# Reading a nanobody's interface with an Anaerococcus SH3 domain protein

The target, from an SH3 domain-containing protein of Anaerococcus: MTYNPQHIEIKENKKSKYIDEEVQINGLYETIEDAKMYSKADDSTAFDSLDKGSVVTILEEAEKGFVRVDYNGNQAYVKVSLLKGI

The starting nanobody: QVQLVESGGGLVQPGGSLRLSCAASGSISRDTLNGWYRQAPGKQRELVAHILTDGRTKYADSVKGRFTISRDNAKNTVYLQMNSLKPEDTAVYYCNEEDLYLSGGQYFLGSGGTSWGQGTQVTVSS

Structure prediction before any mutation:
Amino acid sequence: MTYNPQHIEIKENKKSKYIDEEVQINGLYETIEDAKMYSKADDSTAFDSLDKGSVVTILEEAEKGFVRVDYNGNQAYVKVSLLKGI
Amino acid sequence: QVQLVESGGGLVQPGGSLRLSCAASGSISRDTLNGWYRQAPGKQRELVAHILTDGRTKYADSVKGRFTISRDNAKNTVYLQMNSLKPEDTAVYYCNEEDLYLSGGQYFLGSGGTSWGQGTQVTVSS
């Protein structure tokens, strides 16, 4: 996997290319539809699901449109396009 | 630190009702997300309902129409009214509170983090 400095160094004032707003680390977000939970930032690693309206905290941006979230003390990756800030 | 104490659990027959209370004391947060969770033996803890400071609520599908979460800010207490109880509602019920702050129209996890109560048993059995 080649290093992509834009995914590491561009995290403050840029809009995410996957949603219309800047991703806010430690911000509260809710799912806008049922959303898969993944163990890695990889489509093949789904292990559970969040119902629409579930509230998560974004811990960090990851690759391929994933964010790492906390849900009630459990960490997982979800697609940022399925989240809206609350 | 916020300390949470649940009360109101007990033994009830199917079709009955209980009202759980979650009283907060200590360092009281002004913006919060409060929730009720339950854990039956051998199962993972699951969300039952939550309420955000601005009044937004969410319920698990299995309890919609039967349970109601509410908050009394004057008493710093969150309630779960449980009606039409079923044996599958049997579990230990826990309340929690996430400390939040509001910035730029969005909630963030605050420095107080998340507090949990010790749990109260609800048993629905004939």

Residues are numbered sequentially along each chain, without an antibody numbering scheme. The site spans the target's strand residues N26 to E30, V55 and T57, along with loop residues such as Q24, N72 and I86. At the start, the binder's CDR3 pairs backbone to backbone with target N26, L28 and I86, while its CDR1 and CDR2 touch target V55.

All structures and binding effects here come from computation, not measurement. Each mutant is compared with the parent, the best design up to that point.

## L100F and L109V

Would these CDR3 replacements change how the binder holds the target?

Result: Yes, predicted binding is much weaker. Binder F100 still rests on target L28, and V109 keeps its backbone bond to target N26 while adding packing on N26 and T57. The pose shifts, perhaps to fit the bulkier ring, but the contacts alone don't explain the drop.

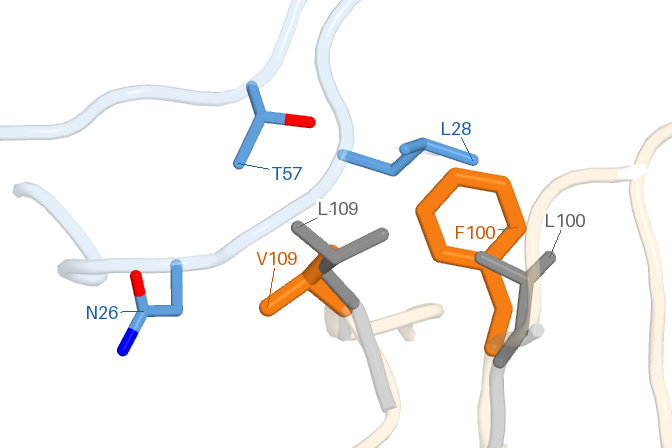
L100F and L109V near target N26, L28 and T57, with old side chains gray, new ones orange and target residues blue. In every panel, a dashed line is a polar contact in that particular model; a bond that most other predictions lack is treated as absent in the text.

## N96Q and Q106E

How does this CDR3 pair rate?

Result: Very harmful, most likely, and no reliable pose emerges. In the parent, binder N96 only grazes target N72, while Q106 packs on target Q24 and hydrogen-bonds to the L28 backbone. Glutamate has glutamine's shape but adds a charge and cannot donate a hydrogen bond, which may matter here.

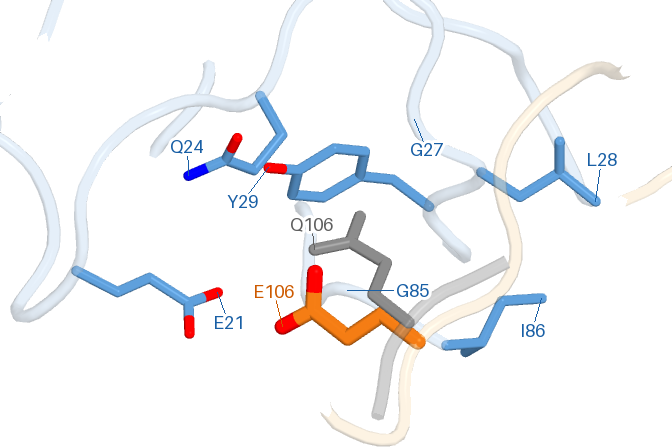
Q106E laid onto the parent's pose, near target Q24, G27 and L28.

## L33I and F108R

Tighter, looser or the same with these replacements?

Result: Far looser in the prediction, with no trustworthy pose. Binder L33, in CDR1, had touched target V55, and F108, in CDR3, had covered target Q24, N26 and G27. A flexible, charged arginine is plausibly a poor substitute for a flat ring, though L33I could also contribute.

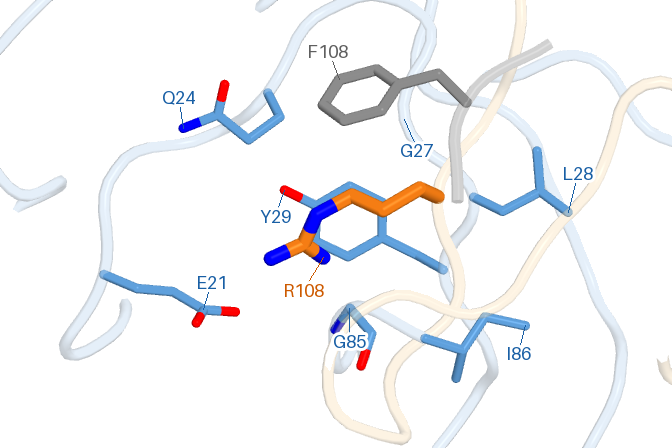
F108R laid onto the parent's pose, near target Q24, G27 and L28.

## L100D and G105V

Does this CDR3 pair alter binding?

Result: Yes, it is predicted to weaken it greatly, leaving the pose uncertain. Aspartate puts a charge where binder L100 met the greasy target L28. Valine restricts the backbone at binder G105, which only brushed target I86. Either could upset the loop.

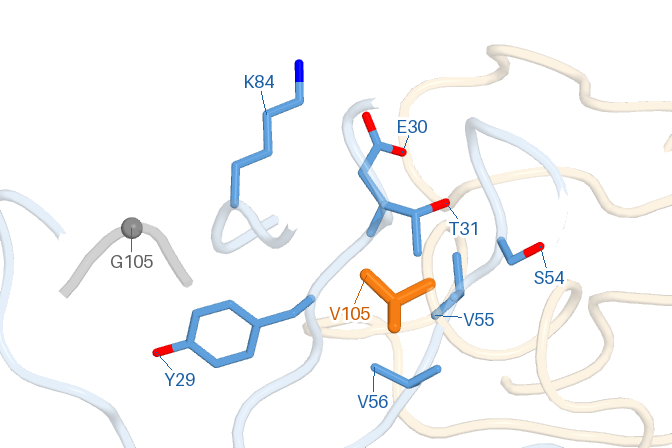
G105V laid onto the parent's pose, near target Y29, E30 and V55.

## H50Y and L100I

How should we rate this CDR2 and CDR3 pair?

Result: Beneficial, most likely. Binder Y50 keeps histidine's packing on target V55 and adds a hydrogen bond to target E30, while I100 stays on target L28. Tyrosine seems suited to a spot with a hydrophobic side chain beside an acid, though neither replacement is tested alone.

The pose also shifts. Binder K58 leaves target G53 and forms a salt bridge with E30, and framework Q44 and R45 gain hydrogen bonds to target S49 and Y71. Binder L33 stops packing on target V55, as does Y107 on target L28. This mutant becomes the parent.

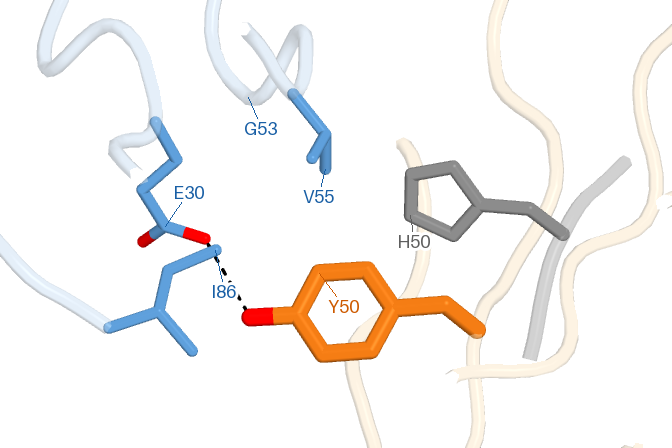
H50Y near target E30, G53 and V55.

## E98K and F108W

What is the verdict on these CDR3 replacements?

Result: Much looser, by prediction. Binder K98 packs on target V55, which glutamate hardly reached. W108 keeps phenylalanine's contacts and adds target I25, and binder L109 now meets target T57. These gains don't explain the outcome, though a positive charge against hydrophobic V55 may be costly.

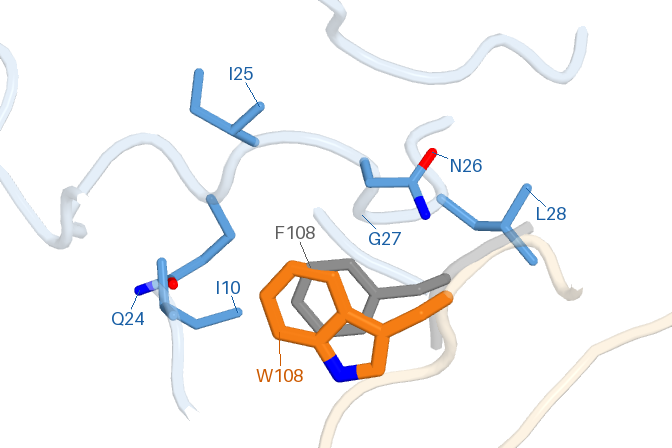
F108W near target Q24, I25, N26 and G27, with the old binder laid onto the new pose.

## Y50H and Q106V

Would this mutant bind differently from the parent?

Result: Yes, far more weakly in the model. Binder H50 scarcely reaches target E30 or V55. V106 still packs on target Q24, but its side chain cannot hydrogen-bond to the L28 backbone. Binder Y107 and L109 also lose hydrogen bonds to target I86 and N26, suggesting that the CDR3 pairing loosens.

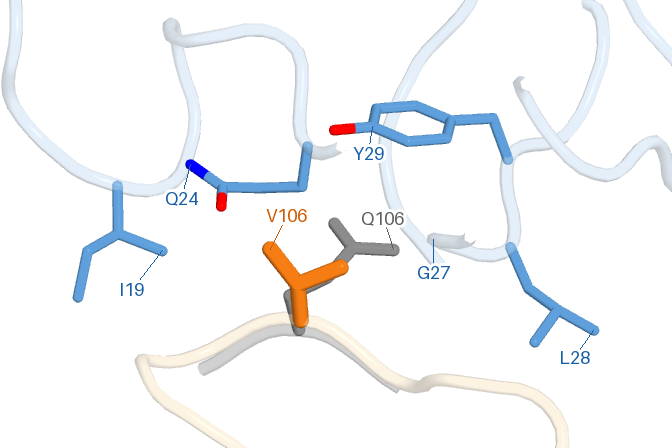
Q106V near target Q24, G27 and L28, with the old binder laid onto the new pose.

## E98I and L109Y

How do these CDR3 replacements rate?

Result: Helpful, most likely. Binder E98 only skimmed target L28 and V55, and I98 makes no lasting contact, so any benefit there may come from removing a charge near hydrophobic residues. Y109 keeps the backbone bonds to target N26 and lays its ring on target T57. Binder R56 also gains packing on target I86. Both replacements pass into the new parent.

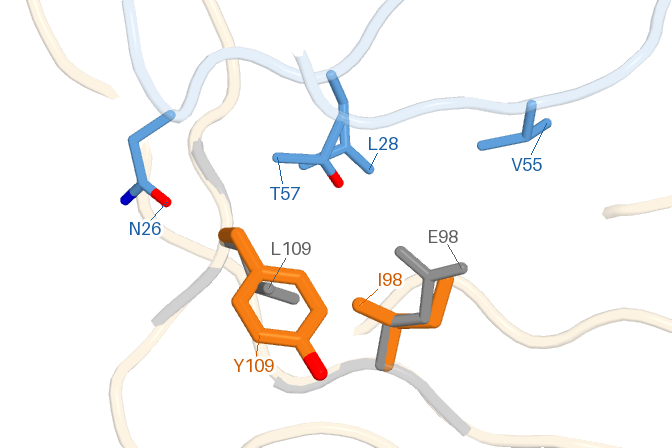
E98I and L109Y near target N26, L28, V55 and T57.

## F108Y and Y109N

Is binding tighter, looser or unchanged with this pair?

Result: Looser, as computed. Binder Y108 keeps its packing and adds a hydrogen bond to target Q24, while N109 trades packing on target T57 for a hydrogen bond. Binder Q106 gains one to the target I86 backbone. New polar contacts must compete with water, so they may not repay the lost ring.

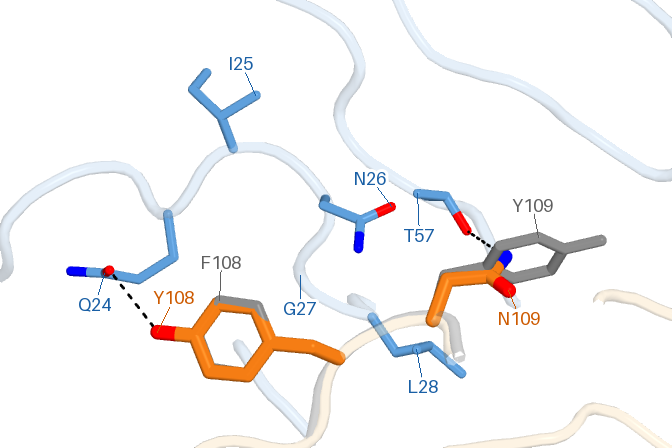
F108Y and Y109N near target Q24, N26, G27 and T57.

## I100L and Y101E

Do these CDR3 replacements make a difference?

Result: Yes, predicted binding is weaker. Binder L100 packs on target L28 as isoleucine did, while E101 loses tyrosine's faint touch on target N26. Binder R56 also slips off target I86. These modest changes don't reveal which replacement is responsible.

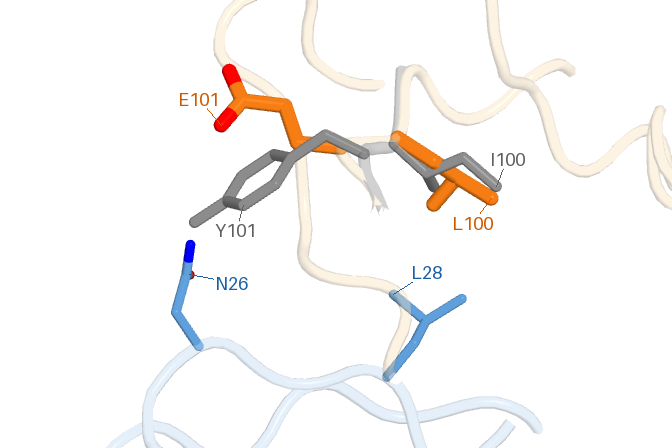
I100L and Y101E near target N26 and L28.

## F108W and Y109W

How do neighboring tryptophans in CDR3 rate?

Result: Strongly harmful, most likely, with no dependable pose. The parent's rings lie over target Q24, N26, G27 and T57, right where the two backbones pair. Larger rings side by side may crowd that pairing.

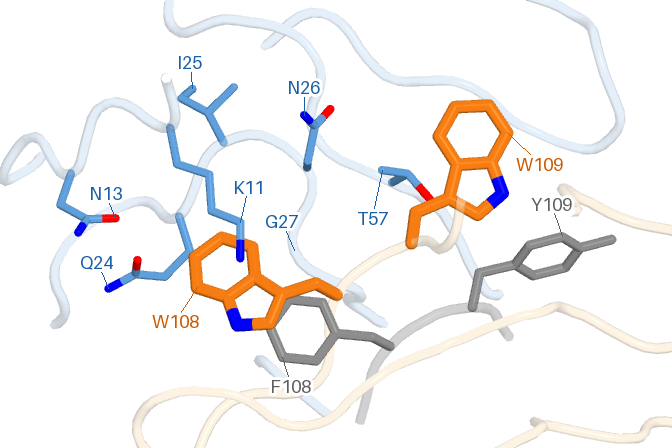
F108W and Y109W near target Q24, N26, G27 and T57.

## Y50E and Y107K

What is the verdict on these charged replacements?

Result: Much looser in the prediction, and the pose is unresolved. Glutamate at binder position 50 would face the like-charged target E30, where tyrosine made a hydrogen bond. Lysine removes the binder Y107 ring from target I86. Both are plausible costs.

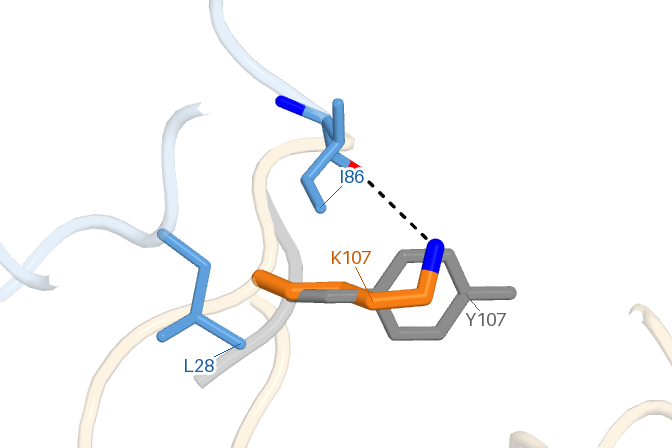
Y107K near target L28 and I86.

## L52A and Y107G

Would these smaller residues change binding?

Result: Yes, it is expected to be far weaker, and no convincing pose appears. Binder L52, in CDR2, only grazed target I86, whereas Y107 packed on it and paired with the L28 and I86 backbones. Glycine can still make backbone bonds, but it removes the packing and may leave CDR3 too floppy.

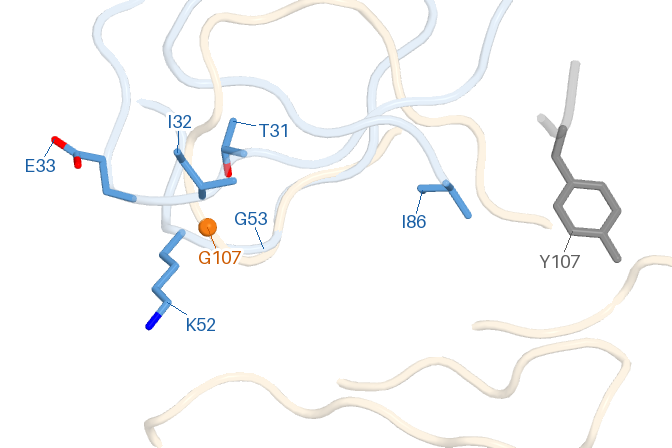
Y107G laid onto the parent's pose, with target T31, I32 and I86 among the residues drawn.

## K58Y and Q106Y

How does this pair of tyrosines rate?

Result: Very damaging, most likely, with no settled pose. Tyrosine cannot reproduce the salt bridge from binder K58 to target E30. At binder position 106, its ring may not fit where glutamine's slim amide reached the target L28 backbone.

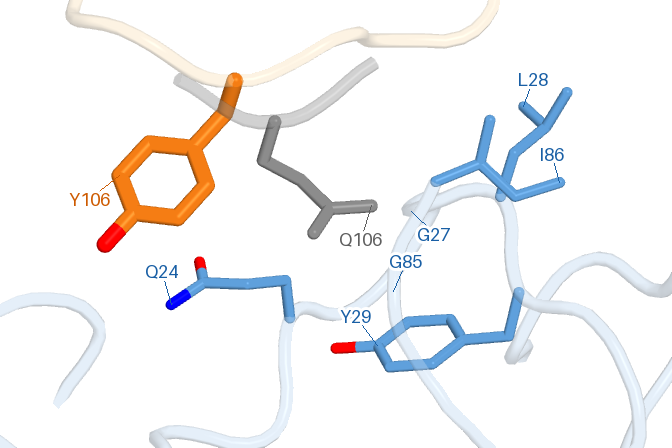
Q106Y laid onto the parent's pose, near target Q24, G27 and L28.

## R56L and N96H

Tighter, looser or the same for this CDR2 and CDR3 pair?

Result: Far looser, according to the model. Binder L56 loses arginine's contact with target I86, perhaps for lack of reach, and H96 only brushes target N72, as asparagine did. Binder Y109 also comes off target T57, so the effect seems to spread beyond the replaced residues.

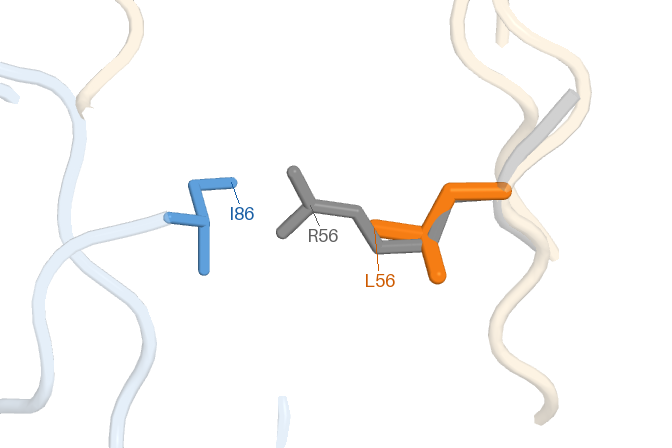
R56L near target I86.

## F108N and Y109H

Would this CDR3 pair leave binding any different?

Result: Yes, much weaker by prediction. Binder N108 hydrogen-bonds to target Q24 and the G27 backbone but stops packing on Q24. H109 keeps the backbone bonds to target N26 but loses T57. The pose shifts, and binder R56 leaves target I86. Again, added hydrogen bonds appear not to make up for lost packing.

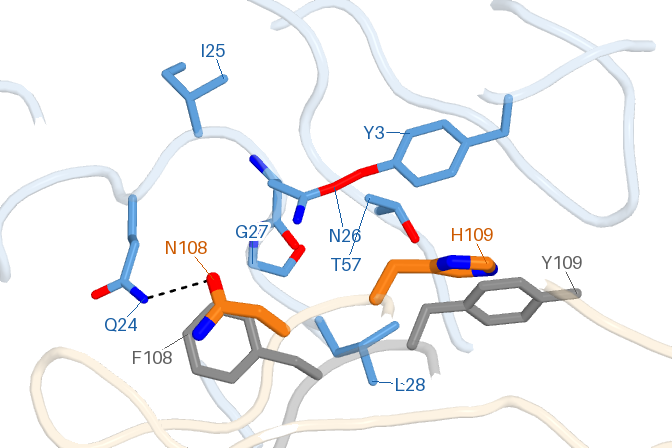
F108N and Y109H near target Q24, N26, G27 and T57.

## What this target wants from a binder

The best design carries H50Y, E98I, L100I and L109Y, and is predicted to bind more tightly than the start, with a confidently modelled interface.

Its sequence: QVQLVESGGGLVQPGGSLRLSCAASGSISRDTLNGWYRQAPGKQRELVAYILTDGRTKYADSVKGRFTISRDNAKNTVYLQMNSLKPEDTAVYYCNEIDIYLSGGQYFYGSGGTSWGQGTQVTVSS

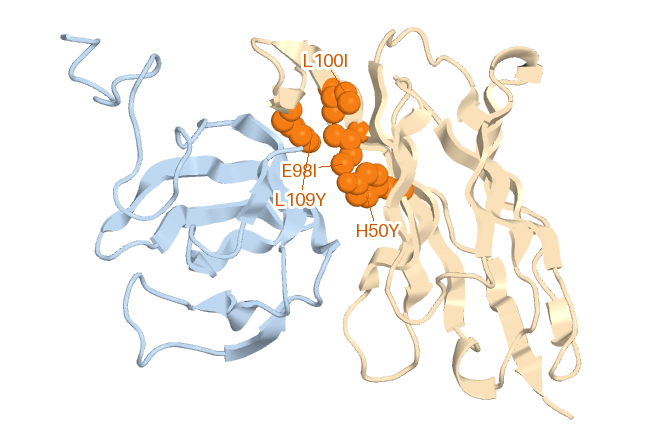
The final complex, with the target pale blue, the binder pale orange and side chains that differ from the start as orange spheres.

The predictions favor a CDR3 whose backbone, at positions 107 and 109, pairs with target N26, L28 and I86. Along it, they favor binder Q106 for its amide's bond to the target L28 backbone, Y107 on target I86, F108 over target Q24, N26 and G27, and Y109 on target T57. Nearby, they favor an aliphatic I100 against target L28 and an uncharged residue at binder position 98.

In CDR2, the favored residues are Y50, spanning target V55 and E30, K58, pairing with E30, and a long R56 reaching target I86. The framework adds support, including a salt bridge from binder D61 to target K52, although binder E46 sits near the like-charged target D51.

The models disfavor mutants that put charges at the binder's packing positions, bring in tryptophan at 108, replace Q106, or trade ring packing for small polar groups. Since every replacement comes paired with another, these preferences are inferences about combinations, and any single residue's share remains uncertain.